# Worked Example: A Minibinder for a Dinitrogenase Iron-Molybdenum Cofactor Biosynthesis Domain-Containing Protein

The target is a bacterial dinitrogenase iron-molybdenum cofactor biosynthesis domain-containing protein.

Target sequence: MKIAIPLAEGKLTAHFGHCASFALVEVDDQTKNIIKREDIAAPPHEPGLLPPWLAKQGANMIIAGGMGQRAQQLFAEQGIQVVVGAPVETPEKLITDFFAGSLQTGDNLCDH

Starting minibinder, 87 residues: YNFSEDEMRKIREIFEELREWLERSPKALRKFVRILKSGRIRELRNRFRENVEILADEFGYNLSDEMIEFVIDLLIDWLKDYVRRNQ

Predicted structure:
């Protein structure tokens, strides 16, 4: 499976809709080991662009800090699973913690 | 409306992002200009509302209806000024 993580300075950024790049991390479905990571530039920002664009990149999941329900629905319509409330950590740590069941998800990071 | 500093920060951020998108997107900008010039203000507000709501969700912001209306007011004021400057 392929997991998208919005980046700022090598770690997850709270504003996925405004990030400059994504980490696309390929994970073995059976072992949950990271196979490879590819960082790609985000397209110029446009409302509603990112979910279909990430689906075209082959993403199956996104791990994000903050995301409203309408944006979550747009990802779901593309077949992309959404994890919100993730901490500011490296993609590798987020993914390792997610599959180990130890990923601490807090409140939606940019919500009041 | 009296918005807190945090609410005003979100309002300004959403407004500026949409303004920048329109400034780099001639097809989208022409569409909004056409609606404004035709006097279809309710349609203009509805279309701006849709984009404000999508962008707020992408940023993880919960905007009140009052905040959304204020962003729309700012966008309409900007669009009117844009049309005036480009006569």
């Amino acid at each position: 499976m392929k997991i998208a993580i919005p980046l700022a300075e090598g770690k997850l950024t709270a504003h996925f809709g405004h990030c400059a790049s994504f980490a696309l991390v390929e994970v073995d479905d059976q072992t949950k080991n990271i196979i490879k990571r590819e960082d790609i530039a985000a397209p110029p920002h446009e409302p509603g662009l990112l979910p279909p664009w990430l689906a075209k990149q082959g993403a199956n999941m996104i791990i994000a800090g903050g995301m409203g329900q309408r944006a979550q629905q747009l990802f779901a319509e593309q077949g992309i699973q959404v994890v919100v409330g993730a901490p500011v950590e490296t993609p590798e740590k987020l993914i390792t913690d997610f599959f180990a069941g130890s990923l601490q998800t807090g409140d939606n990071l940019c919500d009041h | 409306y009296n918005f807190s500093e945090d609410e005003m920060r979100k309002i300004r951020e959403i407004f500026e992002e949409l303004r920048e998108w329109l400034e780099r997107s001639p097809k989208a900008l022409r569409k909004f200009v056409r609606i404004l010039k035709s006097g279809r203000i309710r349609e203009l507000r509805n279309r701006f509302r849709e984009n404000v709501e999508i962008l707020a969700d992408e940023f993880g912001y919960n905007l009140s209806d009052e905040m959304i209306e204020f962003v729309i007011d700012l966008l309409i004021d900007w669009l009117k000024d844009y049309v005036r400057r480009n006569q």

The effect of each substitution is inferred from how a structure prediction model scores the interface, so structures and outcomes alike are computed, not measured.

## 1. Leu18 to Gln and Glu58 to Arg

This mutant changes Leu18, on the binder's first helix, to Gln, and Glu58, on its third helix, to Arg. It scores below the starting design, which remains the working design. One substitution replaces a greasy side chain with a polar one; the other reverses a charge. Neither the old nor the new complex is placed with confidence, so there are no reliable contacts to explain the drop.

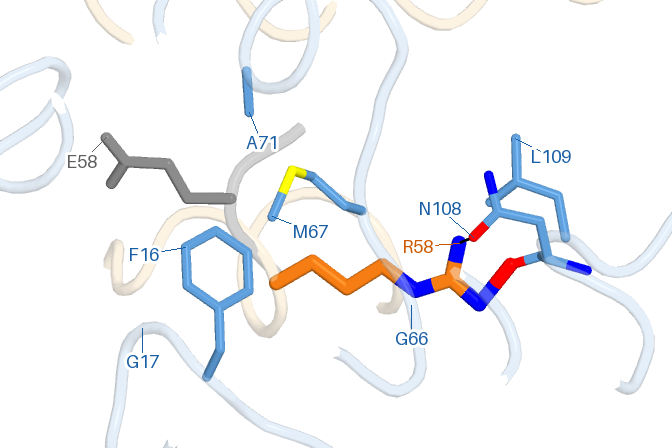
Close-up of Glu58 to Arg, with the old side chain gray, the new one orange and target residues, including Phe16, Gly17 and Ala71, blue. The close-ups each come from a single predicted structure, whose polar contacts are dashed; the text goes by what most predictions agree on, which may be fewer bonds.

## 2. Glu50 to Arg, Asn51 to His and Asp57 to Asn

All three substitutions lie on the binder's third helix. The mutant scores below the working design, which is kept. Glu50 to Arg reverses a charge, Asn51 to His introduces a ring, and Asp57 to Asn removes a negative charge while barely changing size. The predicted placement is again too uncertain to show what any of these residues touches, and the three effects cannot be separated.

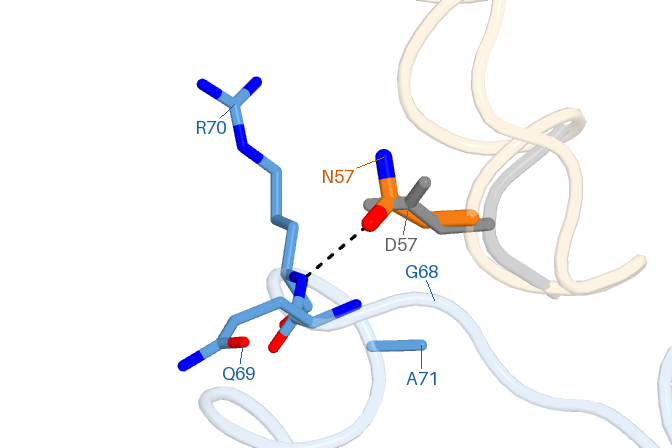
Close-up of Asp57 to Asn, with the target's Gly68, Gln69, Arg70 and Ala71.

## 3. Asn51 to Gly, Asp57 to Asn and Phe59 to Tyr

Here Asn51 becomes Gly, Asp57 becomes Asn and Phe59 becomes Tyr, all on the third helix. This mutant also scores below the working design and is set aside. Gly removes a side chain and tends to loosen a helix, while Tyr adds a polar hydroxyl to the ring of Phe. Asp57 to Asn has now appeared in two lower-scoring mutants, but always in company, and no dependable contacts single it out.

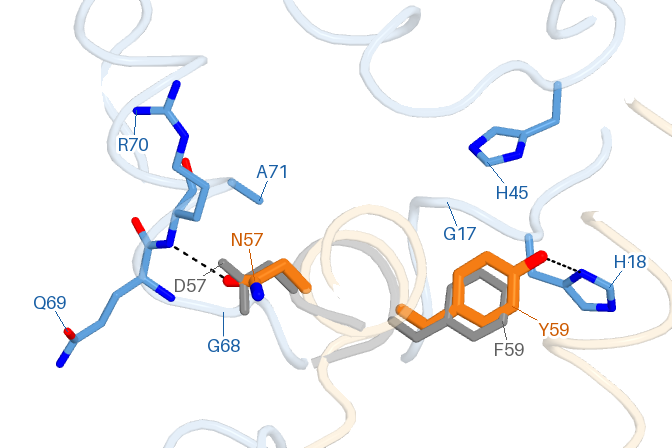
Close-up of Asp57 to Asn and Phe59 to Tyr, with target residues including His18, His45 and Arg70.

## 4. Glu17 to Tyr and Leu55 to Glu

Glu17 on the first helix becomes Tyr, and Leu55 on the third becomes Glu. The mutant scores level with the working design, so nothing is carried forward. Contacts can be read in this model, though not in its parent: Tyr17 lies against the target's His18 and His45, while Glu55 hydrogen-bonds to both and also packs against His45. Aromatic and polar groups both plausibly suit histidines, yet these contacts bring no predicted gain.

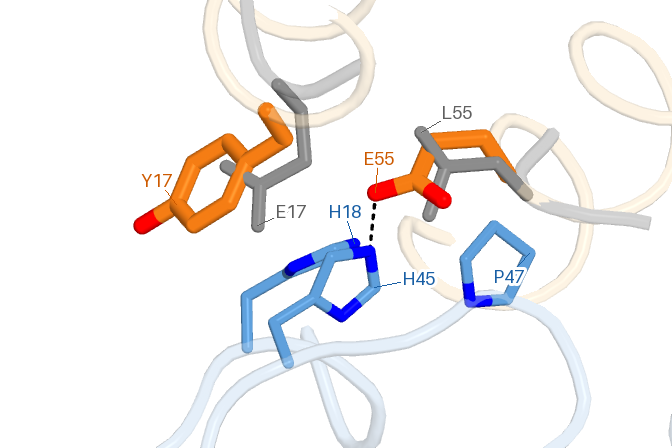
Close-up of Glu17 to Tyr and Leu55 to Glu, with the target's His18, His45 and Pro47.

## 5. Glu17 to Arg and Glu58 to Asp

Glu17 on the first helix becomes Arg, and Glu58 on the third becomes Asp. The pair scores below the working design, which stands. Arg reverses the charge at position 17, whereas Asp preserves the charge at 58 on a shorter side chain. Without a confident placement before or after, the contacts cannot say which change matters more.

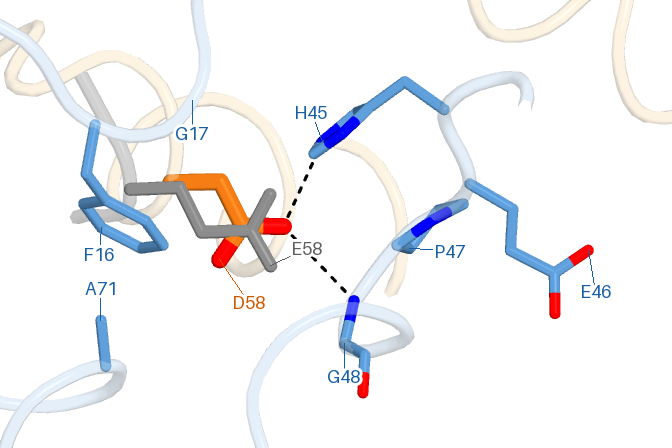
Close-up of Glu58 to Asp, with target residues including Phe16, Gly17, His45 and Gly48.

## 6. Arg24 to Tyr and Gly60 to His

Arg24, on the first helix, becomes Tyr; Gly60, in the loop after the third helix, becomes His. This mutant scores level with the working design and is not adopted. The first substitution exchanges a positive charge for an aromatic ring, and the second adds a sizeable side chain where there was none. The interface is still not placed confidently, so the lack of change has no explanation in the contacts.

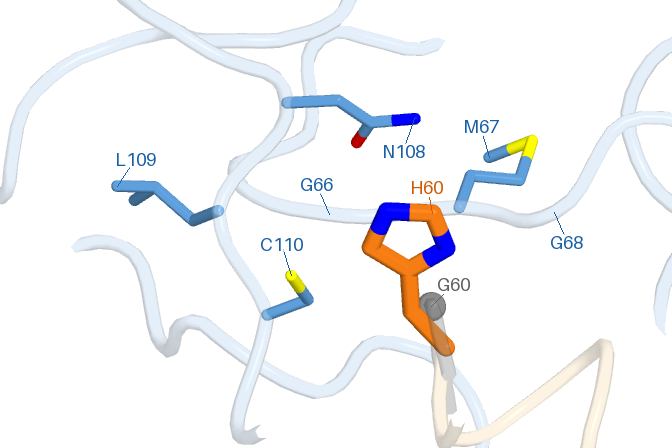
Close-up of Gly60 to His, with target residues including Gly66, Met67, Gly68 and Cys110.

## 7. Asp57 to Glu, Gly60 to Thr and Tyr61 to Met

Asp57 at the end of the third helix becomes Glu, while the loop residues Gly60 and Tyr61 become Thr and Met. The mutant scores below the working design, which is retained. Glu keeps the negative charge of Asp but is longer; Thr adds a branched side chain; Met gives up an aromatic ring. No trustworthy contacts are available to divide the loss among them.

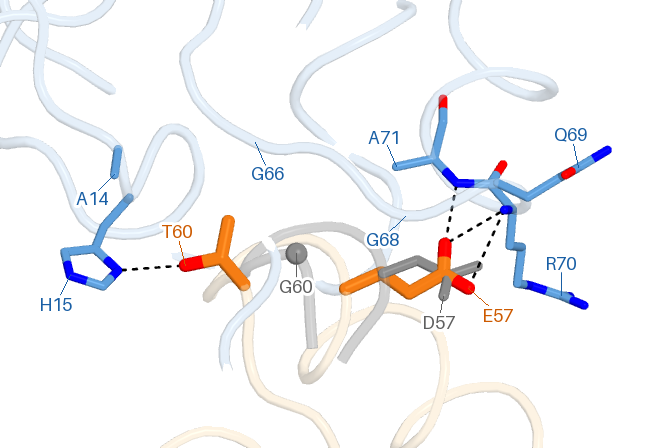
Close-up of Asp57 to Glu and Gly60 to Thr, with target residues including His15, Gly66, Gly68 and Arg70.

## 8. Asn51 to Asp, Glu53 to Gln and Gly60 to Ala

Asn51 and Glu53, on the third helix, become Asp and Gln, and the loop residue Gly60 becomes Ala. This mutant scores above its parent and becomes the working design. Its contacts are now readable: Asp51 packs against the target's Pro47, Gln53 packs against and hydrogen-bonds to Arg70, and Ala60 sits against Gly66 and Cys110. Ala may help because it adds a little packing surface without much bulk, but the three contributions are not separated.

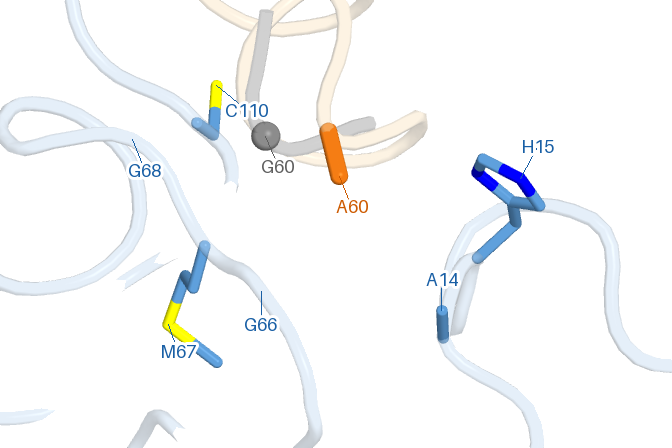
Close-up of Gly60 to Ala, with target residues including His15, Gly66, Met67 and Cys110.

## 9. Arg47 to Lys and Leu55 to Thr

Both substitutions are on the third helix. The mutant scores far above the previous best and replaces it as the working design. Residue 47 has no steady contact with the target as either Arg or Lys. Leu55 only grazes the target's Pro47, whereas Thr55 packs against His45, and the unchanged Glu58 gains a hydrogen bond to that same histidine. A smaller, more polar residue may suit this spot better, although the pair was tested together.

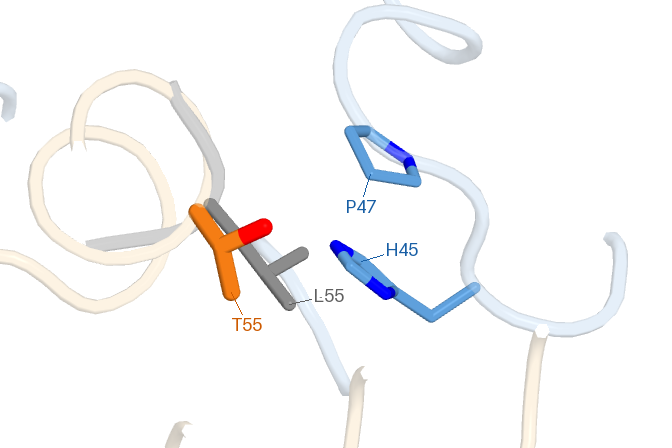
Close-up of Leu55 to Thr, with the target's His45 and Pro47.

## 10. Lys10 to Arg and Leu18 to Ile

Both residues lie on the first helix. This mutant scores level with the working design, which is kept. Lys10 packs against the target's Asp111 and forms a salt bridge with it; Arg10 merely brushes His112. Leu18 packs against Pro47, a contact Ile18 does not hold. Meanwhile Phe59 gains packing on His45, and Asn62 on Cys110. These gains may offset the losses.

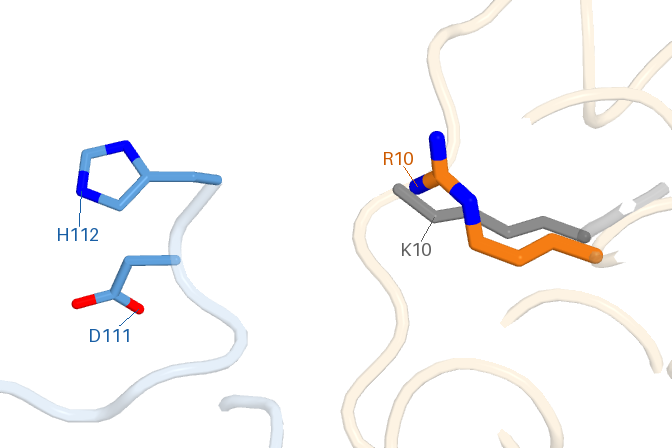
Close-up of Lys10 to Arg, with the target's Asp111 and His112.

## 11. Asp6 to Ser, Gln53 to Asp and Glu58 to His

Asp6 on the first helix becomes Ser, and Gln53 and Glu58 on the third become Asp and His. The mutant scores far below the working design and is rejected. Beforehand, Asp6 just touches the target's Asp111, and Gln53 packs against Arg70. Glu58 does more: it packs on Phe16, pairs backbone to backbone with Gly17, and uses its side chain to hydrogen-bond to His45 and the backbone of Gly48. The mutant's placement is no longer confident. Losing the acidic group at 58 may contribute, but the trial does not isolate it.

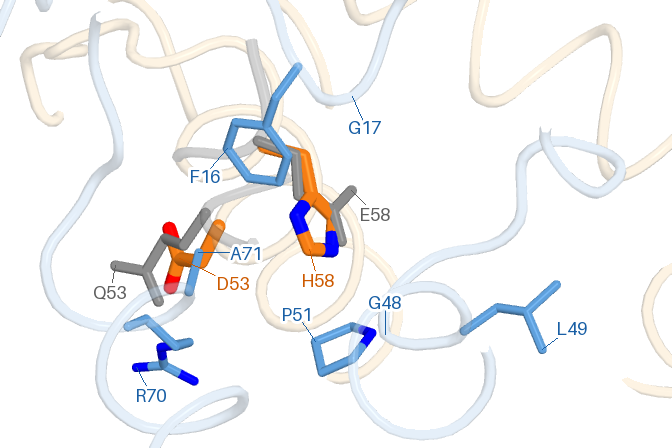
Close-up of Glu58 to His and Gln53 to Asp, with target residues including Phe16, Gly17, Gly48 and Arg70.

## 12. Glu17 to Asn, Asp51 to Tyr and Ile54 to Tyr

Glu17 on the first helix becomes Asn, while Asp51 and Ile54 on the third both become Tyr. This mutant scores far below the working design, which remains in place. Oddly, few contacts disappear. Residue 17 exchanges packing on the target's His45 for a hydrogen bond to it, and residue 51 still packs against Pro47. Ile54 touches Pro47, Arg70 and Leu74; Tyr54 keeps these and adds Gly48, Pro51 and Ala71. The contacts therefore do not explain the fall: touching more residues is no guarantee of a better predicted interface.

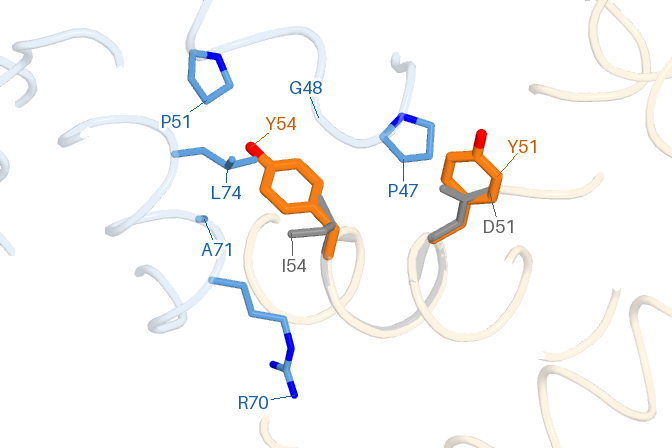
Close-up of Ile54 to Tyr and Asp51 to Tyr, with target residues including Pro47, Pro51, Arg70 and Leu74.

## 13. Gln53 to Arg and Glu58 to Ala

Both substitutions fall on the third helix. The mutant scores far below the working design and is not carried forward. Gln53 packs against the target's Arg70, but Arg53 brings a second positive charge close to it. Ala58 retains the packing on Phe16 and the backbone pairing with Gly17, yet loses the side-chain hydrogen bonds to His45 and the backbone of Gly48. Thr55 gains a hydrogen bond to His45. Like charges at 53 and missing polar contacts at 58 are both plausible causes.

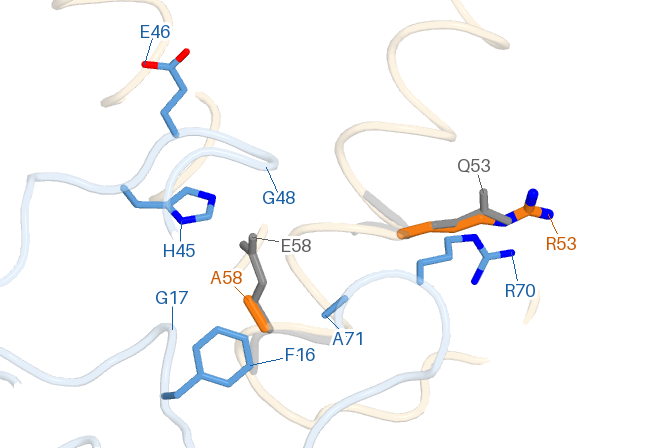
Close-up of Glu58 to Ala and Gln53 to Arg, with target residues including Phe16, His45, Gly48 and Arg70.

## 14. Gln53 to Phe and Asn62 to Arg

Gln53 on the third helix becomes Phe, and Asn62 in the following loop becomes Arg. This mutant scores below the working design, which stays. Phe53 loses the packing on the target's Arg70 and finds no steady replacement. Arg62 still packs against Asp111 and adds a hydrogen bond from its own backbone. Elsewhere, Thr55 gains a hydrogen bond to His45 while Glu58 loses one. The loss of contact at 53 may weigh most, though the pair leaves this open.

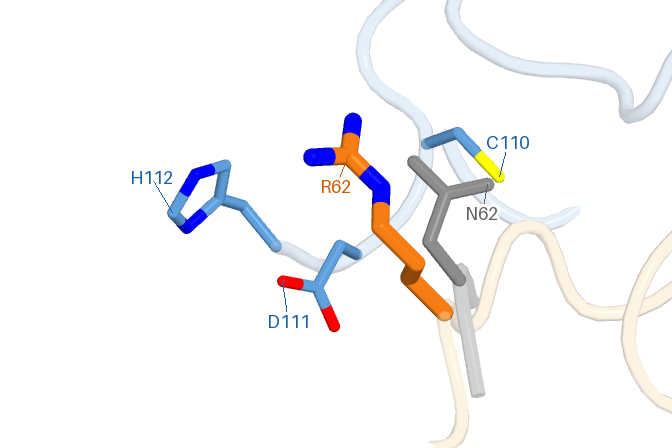
Close-up of Asn62 to Arg, with the target's Cys110, Asp111 and His112.

## 15. Leu18 to Ile, Phe59 to His and Ala60 to Arg

Leu18 on the first helix becomes Ile, Phe59 at the end of the third becomes His, and Ala60 in the loop becomes Arg. The mutant scores far below the working design and is discarded. In the parent, Leu18 packs on the target's Pro47. Phe59 packs on Gly17 and His18, and its backbone hydrogen-bonds to His15. Ala60 packs on Gly66 and Cys110 and pairs through its backbone with Asp111. Confidence in the placement is lost in the mutant. Arg may be too large for the site that holds Ala60, but the contacts cannot confirm it.

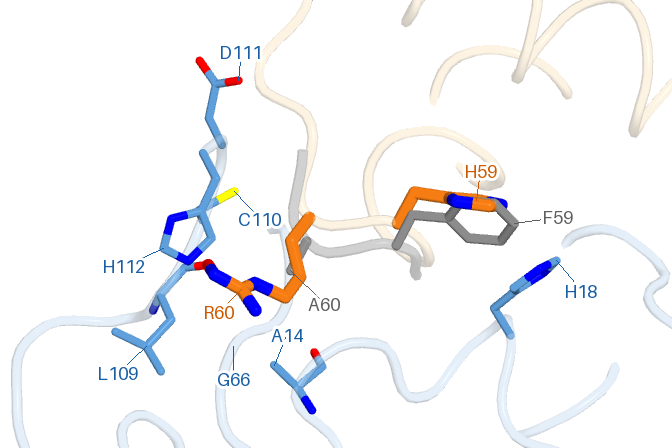
Close-up of Ala60 to Arg and Phe59 to His, with target residues including His18, Gly66, Cys110 and Asp111.

## 16. Glu17 to Asp and Ile54 to Leu

Glu17 on the first helix becomes Asp, and Ile54 on the third becomes Leu. This mutant scores far above its parent and becomes the working design. Asp17 keeps the packing on the target's His45 and adds a hydrogen bond to it. Leu54 holds on to Pro47, Arg70 and Leu74 while also reaching Gly48 and Ala71. Phe59 gains packing on His45, though Asp57 loses its packing on Ala71. The added polar and greasy contacts plausibly both help; their shares are unknown.

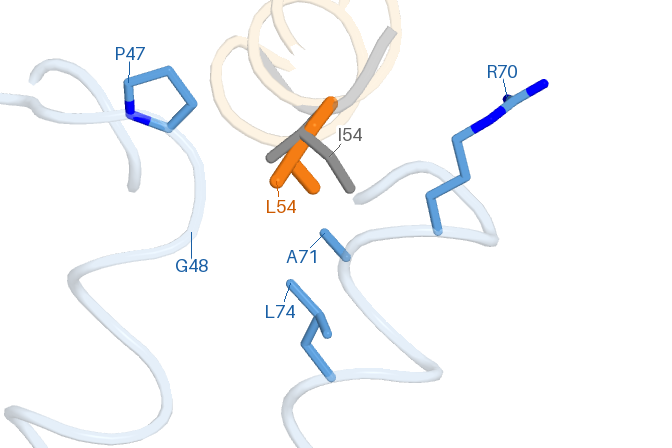
Close-up of Ile54 to Leu, with the target's Pro47, Gly48, Arg70, Ala71 and Leu74.

## 17. Phe59 to Asn and Asn62 to Ile

Phe59 at the end of the third helix becomes Asn, and Asn62 in the loop becomes Ile. The mutant scores far below the working design, which is kept. Asn59 retains its backbone hydrogen bond to the target's His15 and some packing on His18, but loses Gly17 and His45. Ile62 still packs on Cys110 and Asp111. Asp17 shifts its hydrogen bond from His45 to His18, on which it now packs; Thr55 gains a hydrogen bond to His45; Leu54 loses Ala71; and Asp57 loses its salt bridge with Arg70. Losing the broad aromatic ring at 59 is a plausible contributor.

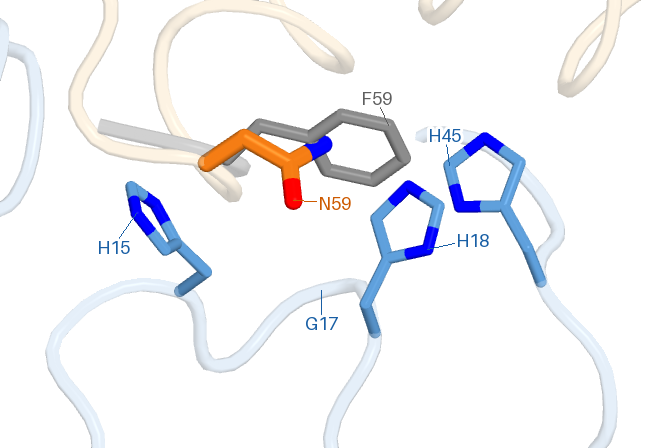
Close-up of Phe59 to Asn, with the target's His15, Gly17, His18 and His45.

## The best design

The best design overall is the mutant carrying Glu17 to Asp and Ile54 to Leu, together with the substitutions inherited from the two earlier improvements. It scores far above the starting design, and its predicted interface is confident.

Final sequence: YNFSEDEMRKIREIFEDLREWLERSPKALRKFVRILKSGRIRELRNKFREDVQLTADEFAYNLSDEMIEFVIDLLIDWLKDYVRRNQ

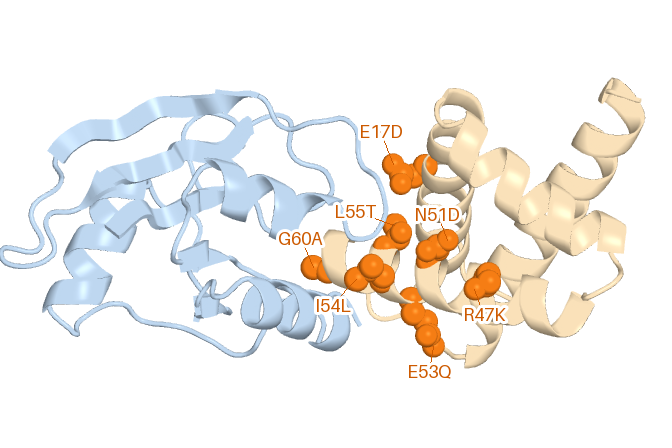
The whole final complex, with the target pale blue, the binder pale orange and the side chains that differ from the start shown as orange spheres.

## What this target wants from a binder

The predictions favor a third helix that carries most of the interface, supported by the first helix and the loop after residue 59. Glu58 deserves protection: Arg, Asp, His and Ala all appear in lower-scoring mutants, always with other changes. Its acidic side chain serves the target's His45 and the backbone of Gly48. Asp57 likewise appears best left alone, since its charge faces Arg70 and mutants with Asn or Glu score lower.

Opposite Arg70, position 53 favors neutral, polar Gln; Arg, Asp and Phe all accompany losses. Position 54 favors a greasy, flexible Leu against Pro47, Ala71 and Leu74, while Tyr comes with a large drop despite its many contacts. Around His45, small polar Thr55 and acidic Asp17 belong to the strongest predictions.

Phe59 should stay aromatic and free of added polar groups, as Tyr, His and Asn all occur in lower-scoring mutants. Next to it, position 60 wants to be small: Ala fits beside Gly66 and Cys110, whereas Arg accompanies a large loss. Lys10 pairs with Asp111 and Leu18 covers Pro47, but exchanging both for close relatives costs nothing overall, so these positions look more forgiving.

What to avoid, then, is positive charge beside Arg70, bulk at position 60, and the loss of the acid at 58. Because every mutant combines substitutions, these remain well-supported suspicions rather than isolated effects.